The target was a bacterial ATP synthase F1 complex delta/epsilon subunit N-terminal domain-containing protein.

Target sequence, possibly a single domain: MKVTILNPKHVLFEGEAKNVFLPGDMAEFELMDYHAPIVSLLKPGNVIVDWKKKIPIKQGMVKFDNNECMILVEE

Starting nanobody (VHH), numbered sequentially along the chain: QVQLQESGGGLVQAGGSLRLSCAASGSISSNNIMTWYRQAPGKQREWVATMRSGGGTSYASSVEGRFTLSRDNAKNTVYLQMNSLKPEDTAVYYCNLLTVRGDYWGQGTQVTVSS

Predicted starting complex, target first:
Amino acid sequence: MKVTILNPKHVLFEGEAKNVFLPGDMAEFELMDYHAPIVSLLKPGNVIVDWKKKIPIKQGMVKFDNNECMILVEE
Amino acid sequence: QVQLQESGGGLVQAGGSLRLSCAASGSISSNNIMTWYRQAPGKQREWVATMRSGGGTSYASSVEGRFTLSRDNAKNTVYLQMNSLKPEDTAVYYCNLLTVRGDYWGQGTQVTVSS
Repeated sequence: MKVTILNPKHVLFEGEAKNVFLPGDMAEFELMDYHAPIVSLLKPGNVIVDWKKKIPIKQGMVKFDNNECMILVEE
Repeated sequence: QVQLQESGGGLVQAGGSLRLSCAASGSISSNNIMTWYRQAPGKQREWVATMRSGGGTSYASSVEGRFTLSRDNAKNTVYLQMNSLKPEDTAVYYCNLLTVRGDYWGQGTQVTVSS
């Protein structure tokens, strides 16, 4: 899946990834290739890309659709 | 809050075996990554092995075939079975737990392999 992670000033990550762990507002969850469409708020925690790249966040949101993962965050 | 405790270190002769344990306490996210690192005196910390919550494992080339990860989910414990130990395996071994909630480290356990 294509993953893009942005804050208001910078691209924090852009590229292909196999998985993303997310601190969803309702529950923690994992996104993988061909996941159903989802929009979720993100609470404070870590966004984890490919089981290793850690991006700490204060809040954010994710939109997944058409095998594309867009994540907007505040650090 | 999660706390990690390593155990099972000690002194062993070359060719011997040890089993390290990393026990996690507290509320642990089901999506997690457990990693063993080691640090010898005067060297940088080195990746040894990683276990994903889904069961996938990976090993550094220097230990592959000699070290084996396993886990006991009932005890929230990951094990590192270290066989055919060499003097160059002498180090403090640390476990790390990475989750969406936090990045946690144990205090380390000393492994000393004598010739």

All structures and effects reported here were computed by a predictive model rather than measured.

The first mutant was Asn32→Glu + Val100→Arg. Binder Asn32 in CDR1 had grazed target Phe21. Val100 in CDR3 had rested against target Phe21, Leu22, Pro23 and Glu28, with a main-chain hydrogen bond to Asn46. With these replacements, predicted binding suffered greatly, and the starting design remained the parent. The model could not place the mutant reliably. A long, charged arginine probably fitted poorly in valine's largely nonpolar site, although Glu32 may have contributed.

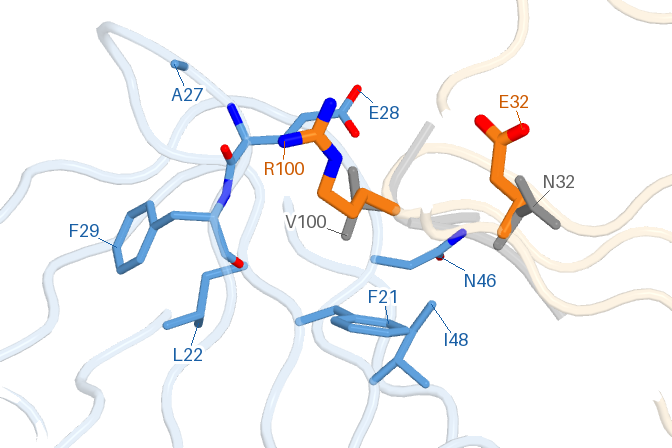
Val100→Arg + Asn32→Glu overlaid on the parent's pose, with old side chains gray, new ones orange and target residues, including Phe21, Leu22 and Glu28, blue. These views use one predicted model apiece and draw its polar contacts as dashes; the description keeps to bonds found in a majority of the models.

Ser29→His + Thr99→Asp + Gly102→Ser altered CDR1 and CDR3. Binder Ser29 had hydrogen-bonded to target Glu28, the Thr99 backbone had bonded to target Asn46, and Gly102 had brushed that same asparagine. Under these replacements, the modelled interface became much weaker, and the parent was kept. No dependable binding mode emerged. Disturbance of the Glu28 bond or of the CDR3 backbone could have been responsible.

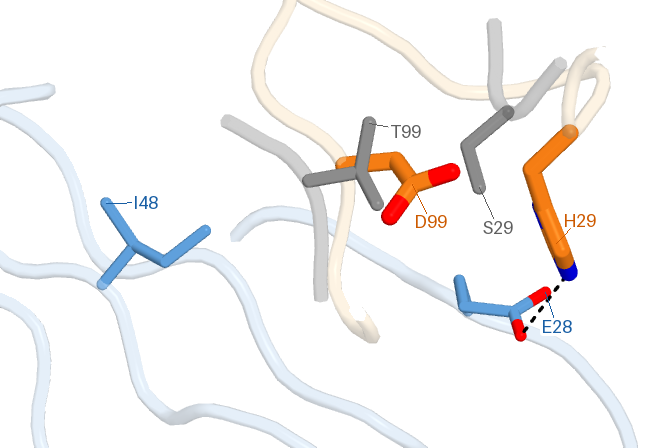
Thr99→Asp + Ser29→His with target Glu28 and Ile48.

In Asn31→Phe + Thr99→Ser, the CDR1 asparagine had lain against target Phe21, and the threonine had made the backbone bond to target Asn46. By the model's reckoning, this mutant was a stronger binder, and it became the parent. Phe31 reached across target Phe21, Glu28, Phe29 and Glu30, while Ser99 preserved the backbone bond. The ring's broader coverage of these strands was the likeliest explanation, though neither replacement was tested alone.

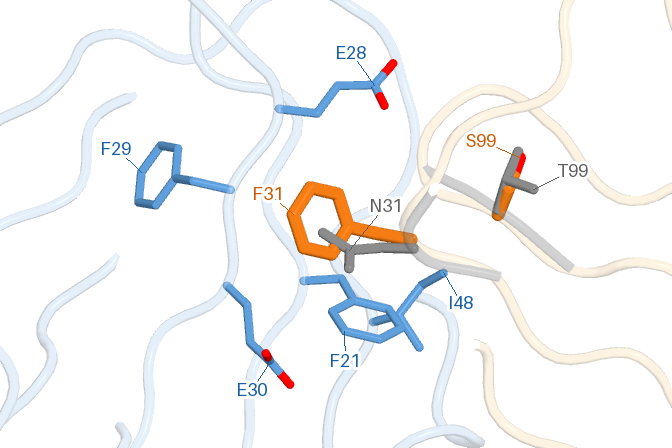
Asn31→Phe + Thr99→Ser with target Phe21, Glu28, Phe29 and Glu30.

Phe31→Leu + Arg101→Glu replaced that ring and a CDR3 arginine that had lain along target Glu28 in a salt bridge. Introducing the pair gave far looser predicted binding, and neither was retained. The mutant's position on the target was uncertain. Glu101 would have set one negative charge beside another, and leucine offered less surface than phenylalanine.

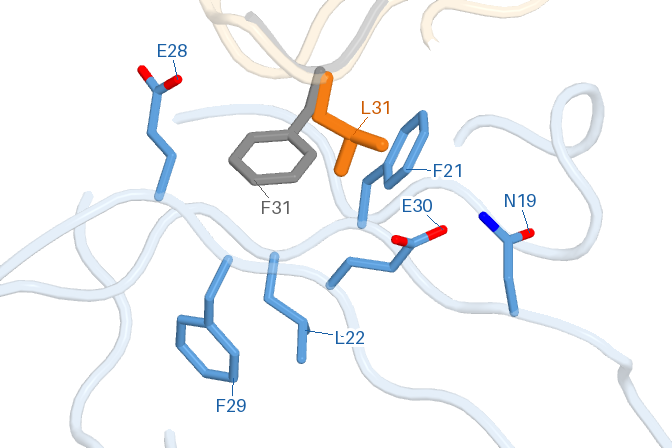
Phe31→Leu overlaid on the parent's pose, with target Phe21, Glu28, Phe29 and Glu30.

Ile33→Tyr + Arg52→Tyr involved neighbors of target Trp51, a loop residue. Binder Ile33 in CDR1 had contacted target Phe21, Ile48 and Trp51, and Arg52 in CDR2 had leaned on Trp51. This mutant was predicted to be a much weaker binder than the parent and was discarded. It had no well-defined docking arrangement, perhaps because two rigid rings crowded the tryptophan.

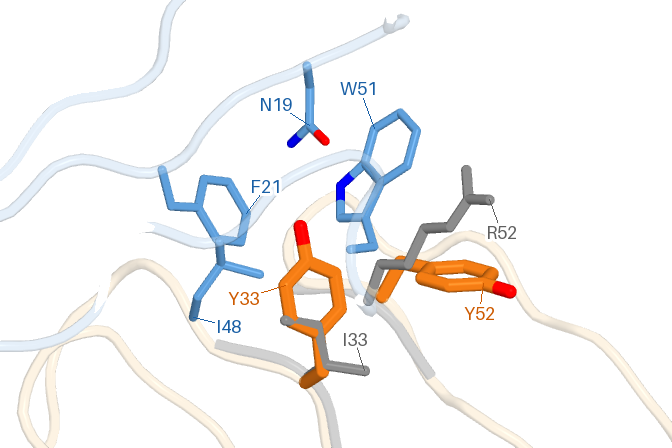
Ile33→Tyr + Arg52→Tyr overlaid on the parent's pose, with target Phe21, Ile48 and Trp51.

Phe31→Val + Ile33→Tyr changed two CDR1 residues that had shared target Phe21, one extending toward Glu28 to Glu30 and the other toward Ile48 and Trp51. The change severely hurt predicted binding, so the parent stood. Again the complex could not be modelled with confidence. Tyr33 was common to this mutant and the preceding one, suggesting limited room there, but valine may also have covered the Phe31 site poorly.

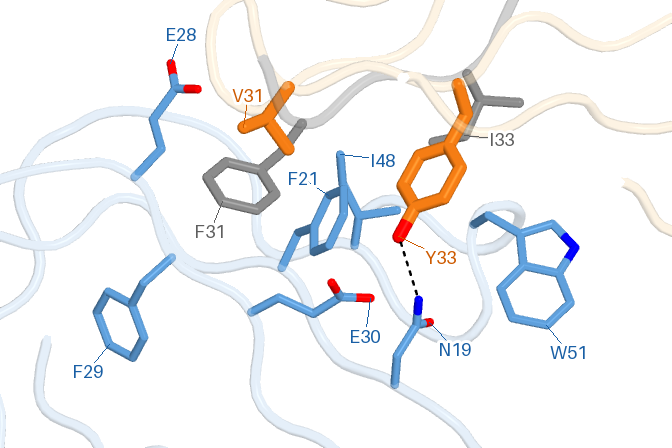
Ile33→Tyr + Phe31→Val with target Phe21, Phe29, Ile48 and Trp51.

In Ser53→Glu + Leu98→Gln, the CDR2 serine had only skimmed target Phe21, whereas the CDR3 leucine had nestled against target Ile48 and Lys54. Computed binding suffered badly, and the mutant was dropped. No reliable pose was found. Glutamine may have been too polar beside Ile48, and Glu53 may have been repelled by the target's nearby Glu30.

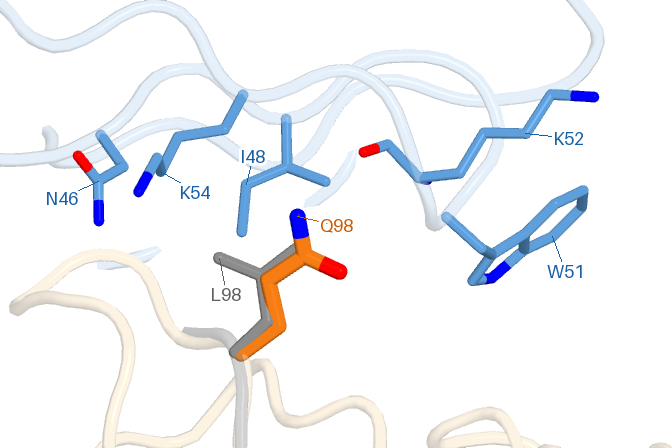
Leu98→Gln overlaid on the parent's pose, with target Ile48, Lys52 and Lys54.

Ile33→Thr + Asp103→Glu replaced the isoleucine touching target Phe21, Ile48 and Trp51, and a CDR3 aspartate salt-bridged to target Lys54. Under this pair, the predicted interface became stronger, and both were carried forward. Thr33 gave up the nonpolar contacts but hydrogen-bonded to the backbone of target Trp51. Glu103 maintained the salt bridge, and binder Leu98 now also touched target Lys52. The new hydrogen bond and glutamate's longer reach may each have improved the fit.

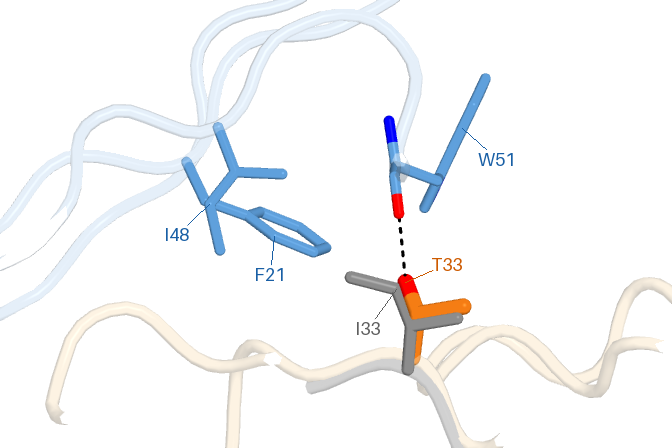
Ile33→Thr with target Phe21, Ile48 and Trp51.

Phe31→Leu + Arg52→His + Ser99→Asn spanned all three CDRs. The old residues had, respectively, covered target Phe21 and Glu28 to Glu30, rested on Trp51, and bonded through the backbone to Asn46. The model rated this mutant a far weaker binder, leaving the parent in place. His52 and Asn99 kept their predecessors' contacts, and Thr33 settled against target Trp51. However, Leu31 no longer reached target Glu28, and binder Arg101 stopped packing against it. Poorer coverage of Glu28 was a plausible, if perhaps partial, explanation.

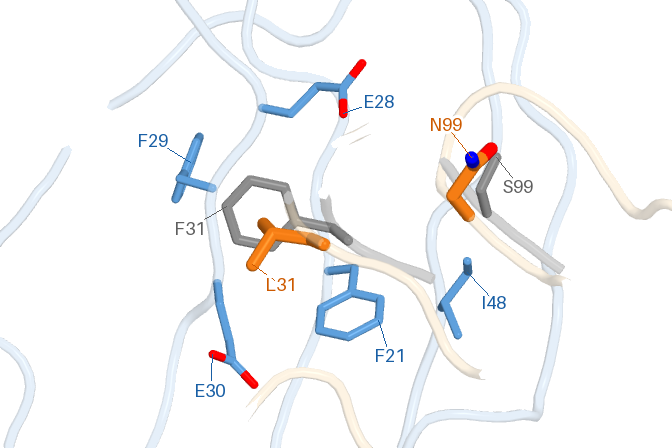
Phe31→Leu + Ser99→Asn with target Phe21, Glu28, Phe29 and Glu30.

Phe31→Tyr + Arg101→Ile altered the ring over target Phe21 and Glu28 to Glu30, together with the arginine paired with Glu28. Introducing both led to much looser modelled binding, and the parent was unchanged. Tyr31 reproduced the phenylalanine's contacts, but Ile101 made only glancing contact with target Glu28 and Asn46. Loss of the salt bridge was the probable cause.

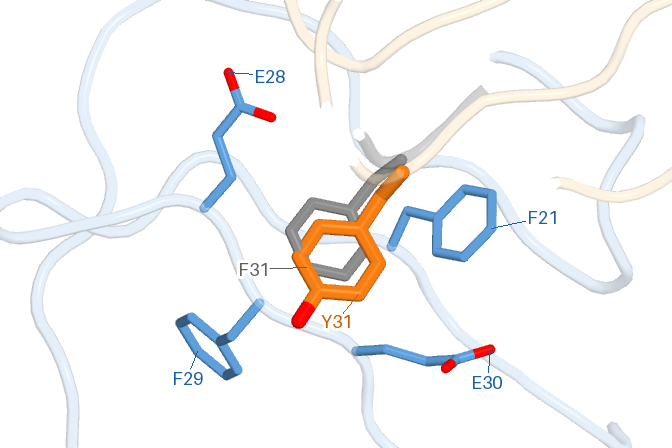
Phe31→Tyr with target Phe21, Glu28, Phe29 and Glu30.

Phe31→Tyr + Ser53→Arg + Ser58→Asp combined the same ring replacement with two in CDR2. Binder Ser53 had lightly touched target Phe21, and Ser58 had made no persistent contact. This mutant was predicted to be a stronger binder and became the parent. Tyr31 retained the ring's contacts, Arg53 lay against target Phe21 and formed a salt bridge with Glu30, and Thr33 gained packing on Trp51. Asp58 still had no lasting partner. Arginine's combination of a long aliphatic stem and a positive tip probably suited this aromatic and acidic patch, though its effect was not isolated. Tyrosine's tolerance here also pointed to Ile101 as the liability in the preceding mutant.

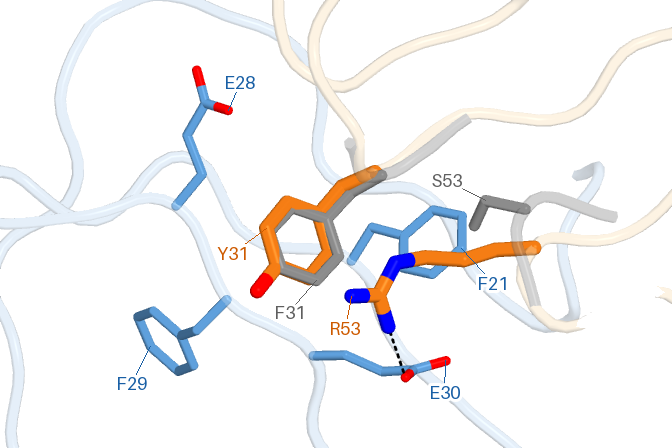
Phe31→Tyr + Ser53→Arg with target Phe21, Glu28, Phe29 and Glu30.

Tyr31→Asn + Arg52→Met restored the starting residue in place of the ring over target Phe21 and Glu28 to Glu30, and replaced the arginine on target Trp51. The change greatly hurt computed binding and was not kept. Met52 still touched the tryptophan, but Asn31 contacted only target Phe21, and binder Arg53 lost its packing there. The ring may therefore have helped seat Arg53. Methionine also lacked the charge with which arginine can engage an aromatic face.

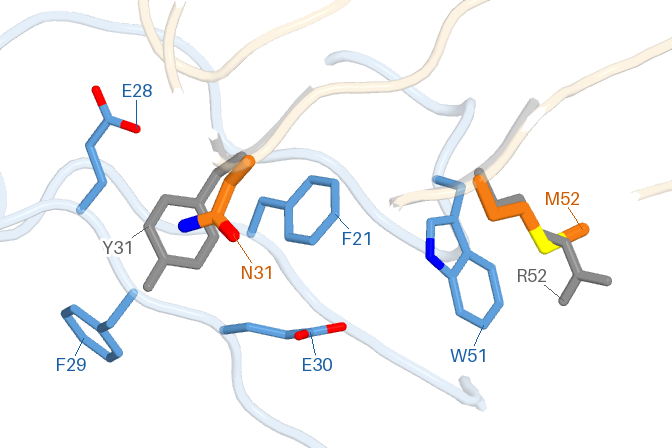
Tyr31→Asn + Arg52→Met with target Phe21, Phe29, Glu30 and Trp51.

Tyr31→His + Glu103→Asp exchanged that ring for a smaller one and shortened the binder's salt-bridge partner for target Lys54. Predicted binding suffered markedly, and the parent was retained. His31 touched the same target residues as tyrosine and added hydrogen bonds to Glu28, while Asp103 packed against Lys54 and kept the bridge. Binder Arg101, however, lost both its packing and its salt bridge with target Glu28. Histidine may have competed for that glutamate, so that its new bonds came at the expense of a more valuable one.

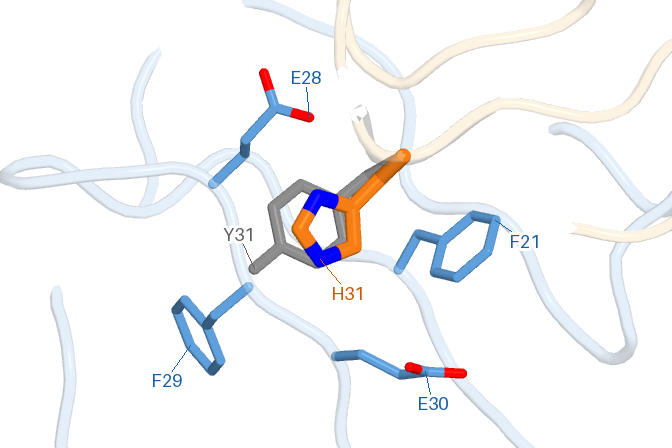
Tyr31→His with target Phe21, Glu28, Phe29 and Glu30.

Tyr31→Ala + Thr33→Ile + Arg52→Phe replaced the ring beside target Phe21 and both binder residues resting on target Trp51, of which Thr33 had also bonded to its backbone. Under these replacements, the computed interface became far weaker, and none was adopted. The model settled on no trustworthy arrangement. Ile33 had been accommodated in earlier parents, so removal of the ring or addition of Phe52 seemed more likely to be disruptive.

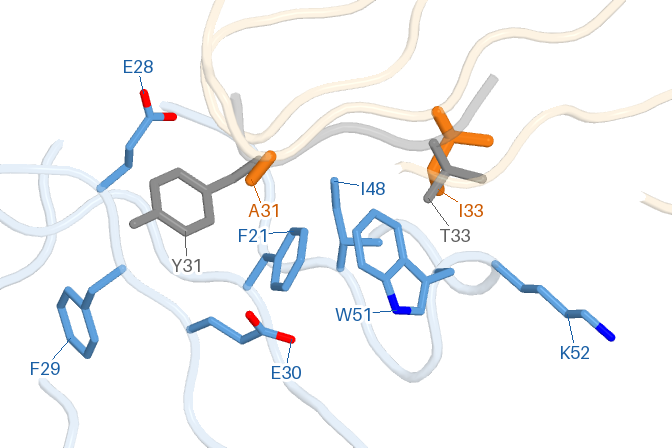
Tyr31→Ala + Thr33→Ile with target Phe21, Phe29, Ile48 and Trp51.

In Tyr31→Thr + Glu103→Ala, the tyrosine had covered target Phe21 and Glu28 to Glu30, and the glutamate had paired with target Lys54. By the model's estimate, the mutant was a much weaker binder than the parent and was set aside. Its placement was unresolved, plausibly because it had given up both a broad CDR1 contact and a CDR3 charge pair.

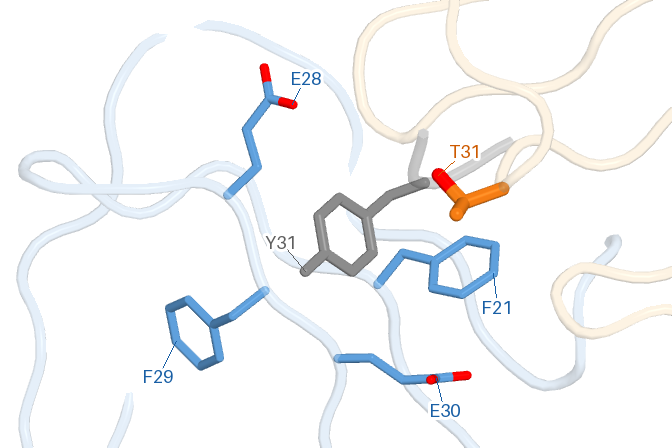
Tyr31→Thr overlaid on the parent's pose, with target Phe21, Glu28, Phe29 and Glu30.

Leu98→Phe + Glu103→Leu changed the CDR3 residues facing target Lys54. Leu98 had contacted target Ile48, Lys52 and Lys54, and Glu103 had supplied the salt bridge. Introducing them gave far looser predicted binding, so the parent stayed. No convincing complex was obtained. Leucine could not pair with the lysine's charge, and phenylalanine may have been too bulky at position 98.

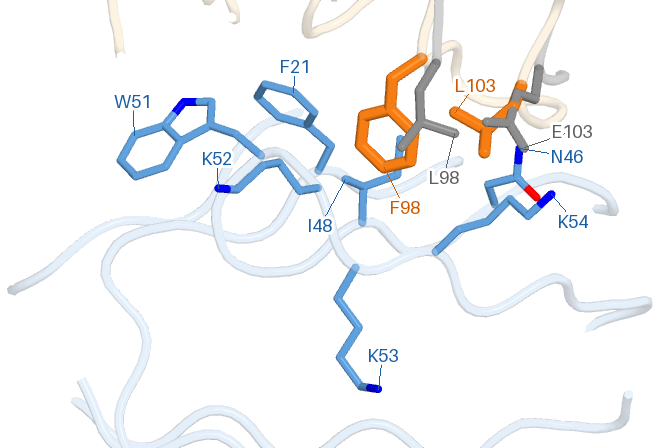
Leu98→Phe + Glu103→Leu overlaid on the parent's pose, with target Ile48, Lys52 and Lys54.

In Thr50→Trp + Val100→Gly, the CDR2 threonine had just reached target Lys52, while the valine had sat among target Phe21, Leu22, Pro23 and Glu28 and paired its backbone with Asn46. The mutant was predicted to bind much more weakly than the parent and was rejected. Its binding mode was uncertain. Glycine would have emptied the valine's site and loosened the loop, and tryptophan may have clashed.

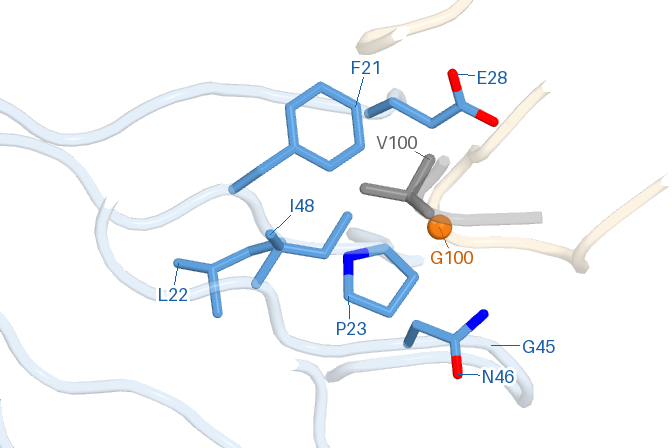
Val100→Gly with target Phe21, Leu22, Pro23, Glu28 and Asn46.

The best design was therefore the Phe31→Tyr + Ser53→Arg + Ser58→Asp mutant. Relative to the starting nanobody, it carried Asn31→Tyr + Ile33→Thr + Ser53→Arg + Ser58→Asp + Thr99→Ser + Asp103→Glu. It had a confidently modelled interface and far better predicted binding than the start.

Final sequence: QVQLQESGGGLVQAGGSLRLSCAASGSISSYNTMTWYRQAPGKQREWVATMRRGGGTDYASSVEGRFTLSRDNAKNTVYLQMNSLKPEDTAVYYCNLLSVRGEYWGQGTQVTVSS

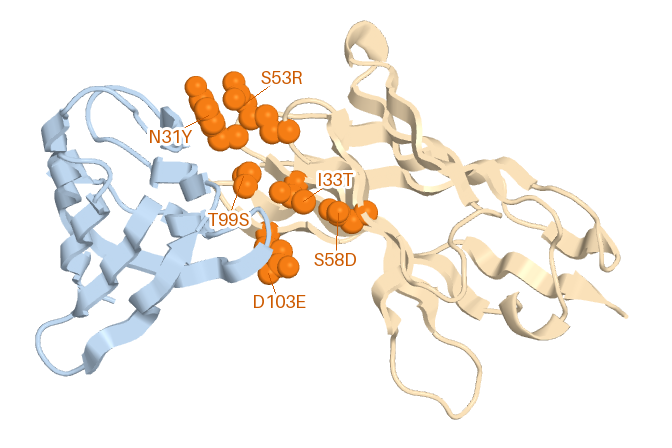
The whole final complex, with the target pale blue, the binder pale orange and side chains differing from the start as orange spheres.

Although replacements were always tested in combination, the predictions favored a consistent pattern. The target's Phe21 and Glu28 to Glu30 were best covered by phenylalanine or tyrosine at binder position 31. Arginines at binder positions 101 and 53 paired with target Glu28 and Glu30, and Ser29 added a hydrogen bond to Glu28. Near target Trp51, the favored design had a small hydroxyl-bearing threonine at 33 and arginine at 52. In CDR3, compact hydrophobic residues were preferred, with Leu98 against target Ile48 and Val100 against Phe21, Leu22 and Pro23, while the backbone at 99 and 100 bonded to target Asn46. Target Lys54 called for an acid at binder position 103, glutamate in the best design. The predictions disfavored combinations that shrank the ring at 31, put tyrosine at 33, replaced Arg52, Leu98 or Val100, removed the charge at 103, or broke the salt bridge between binder Arg101 and target Glu28, even when new hydrogen bonds formed in its place.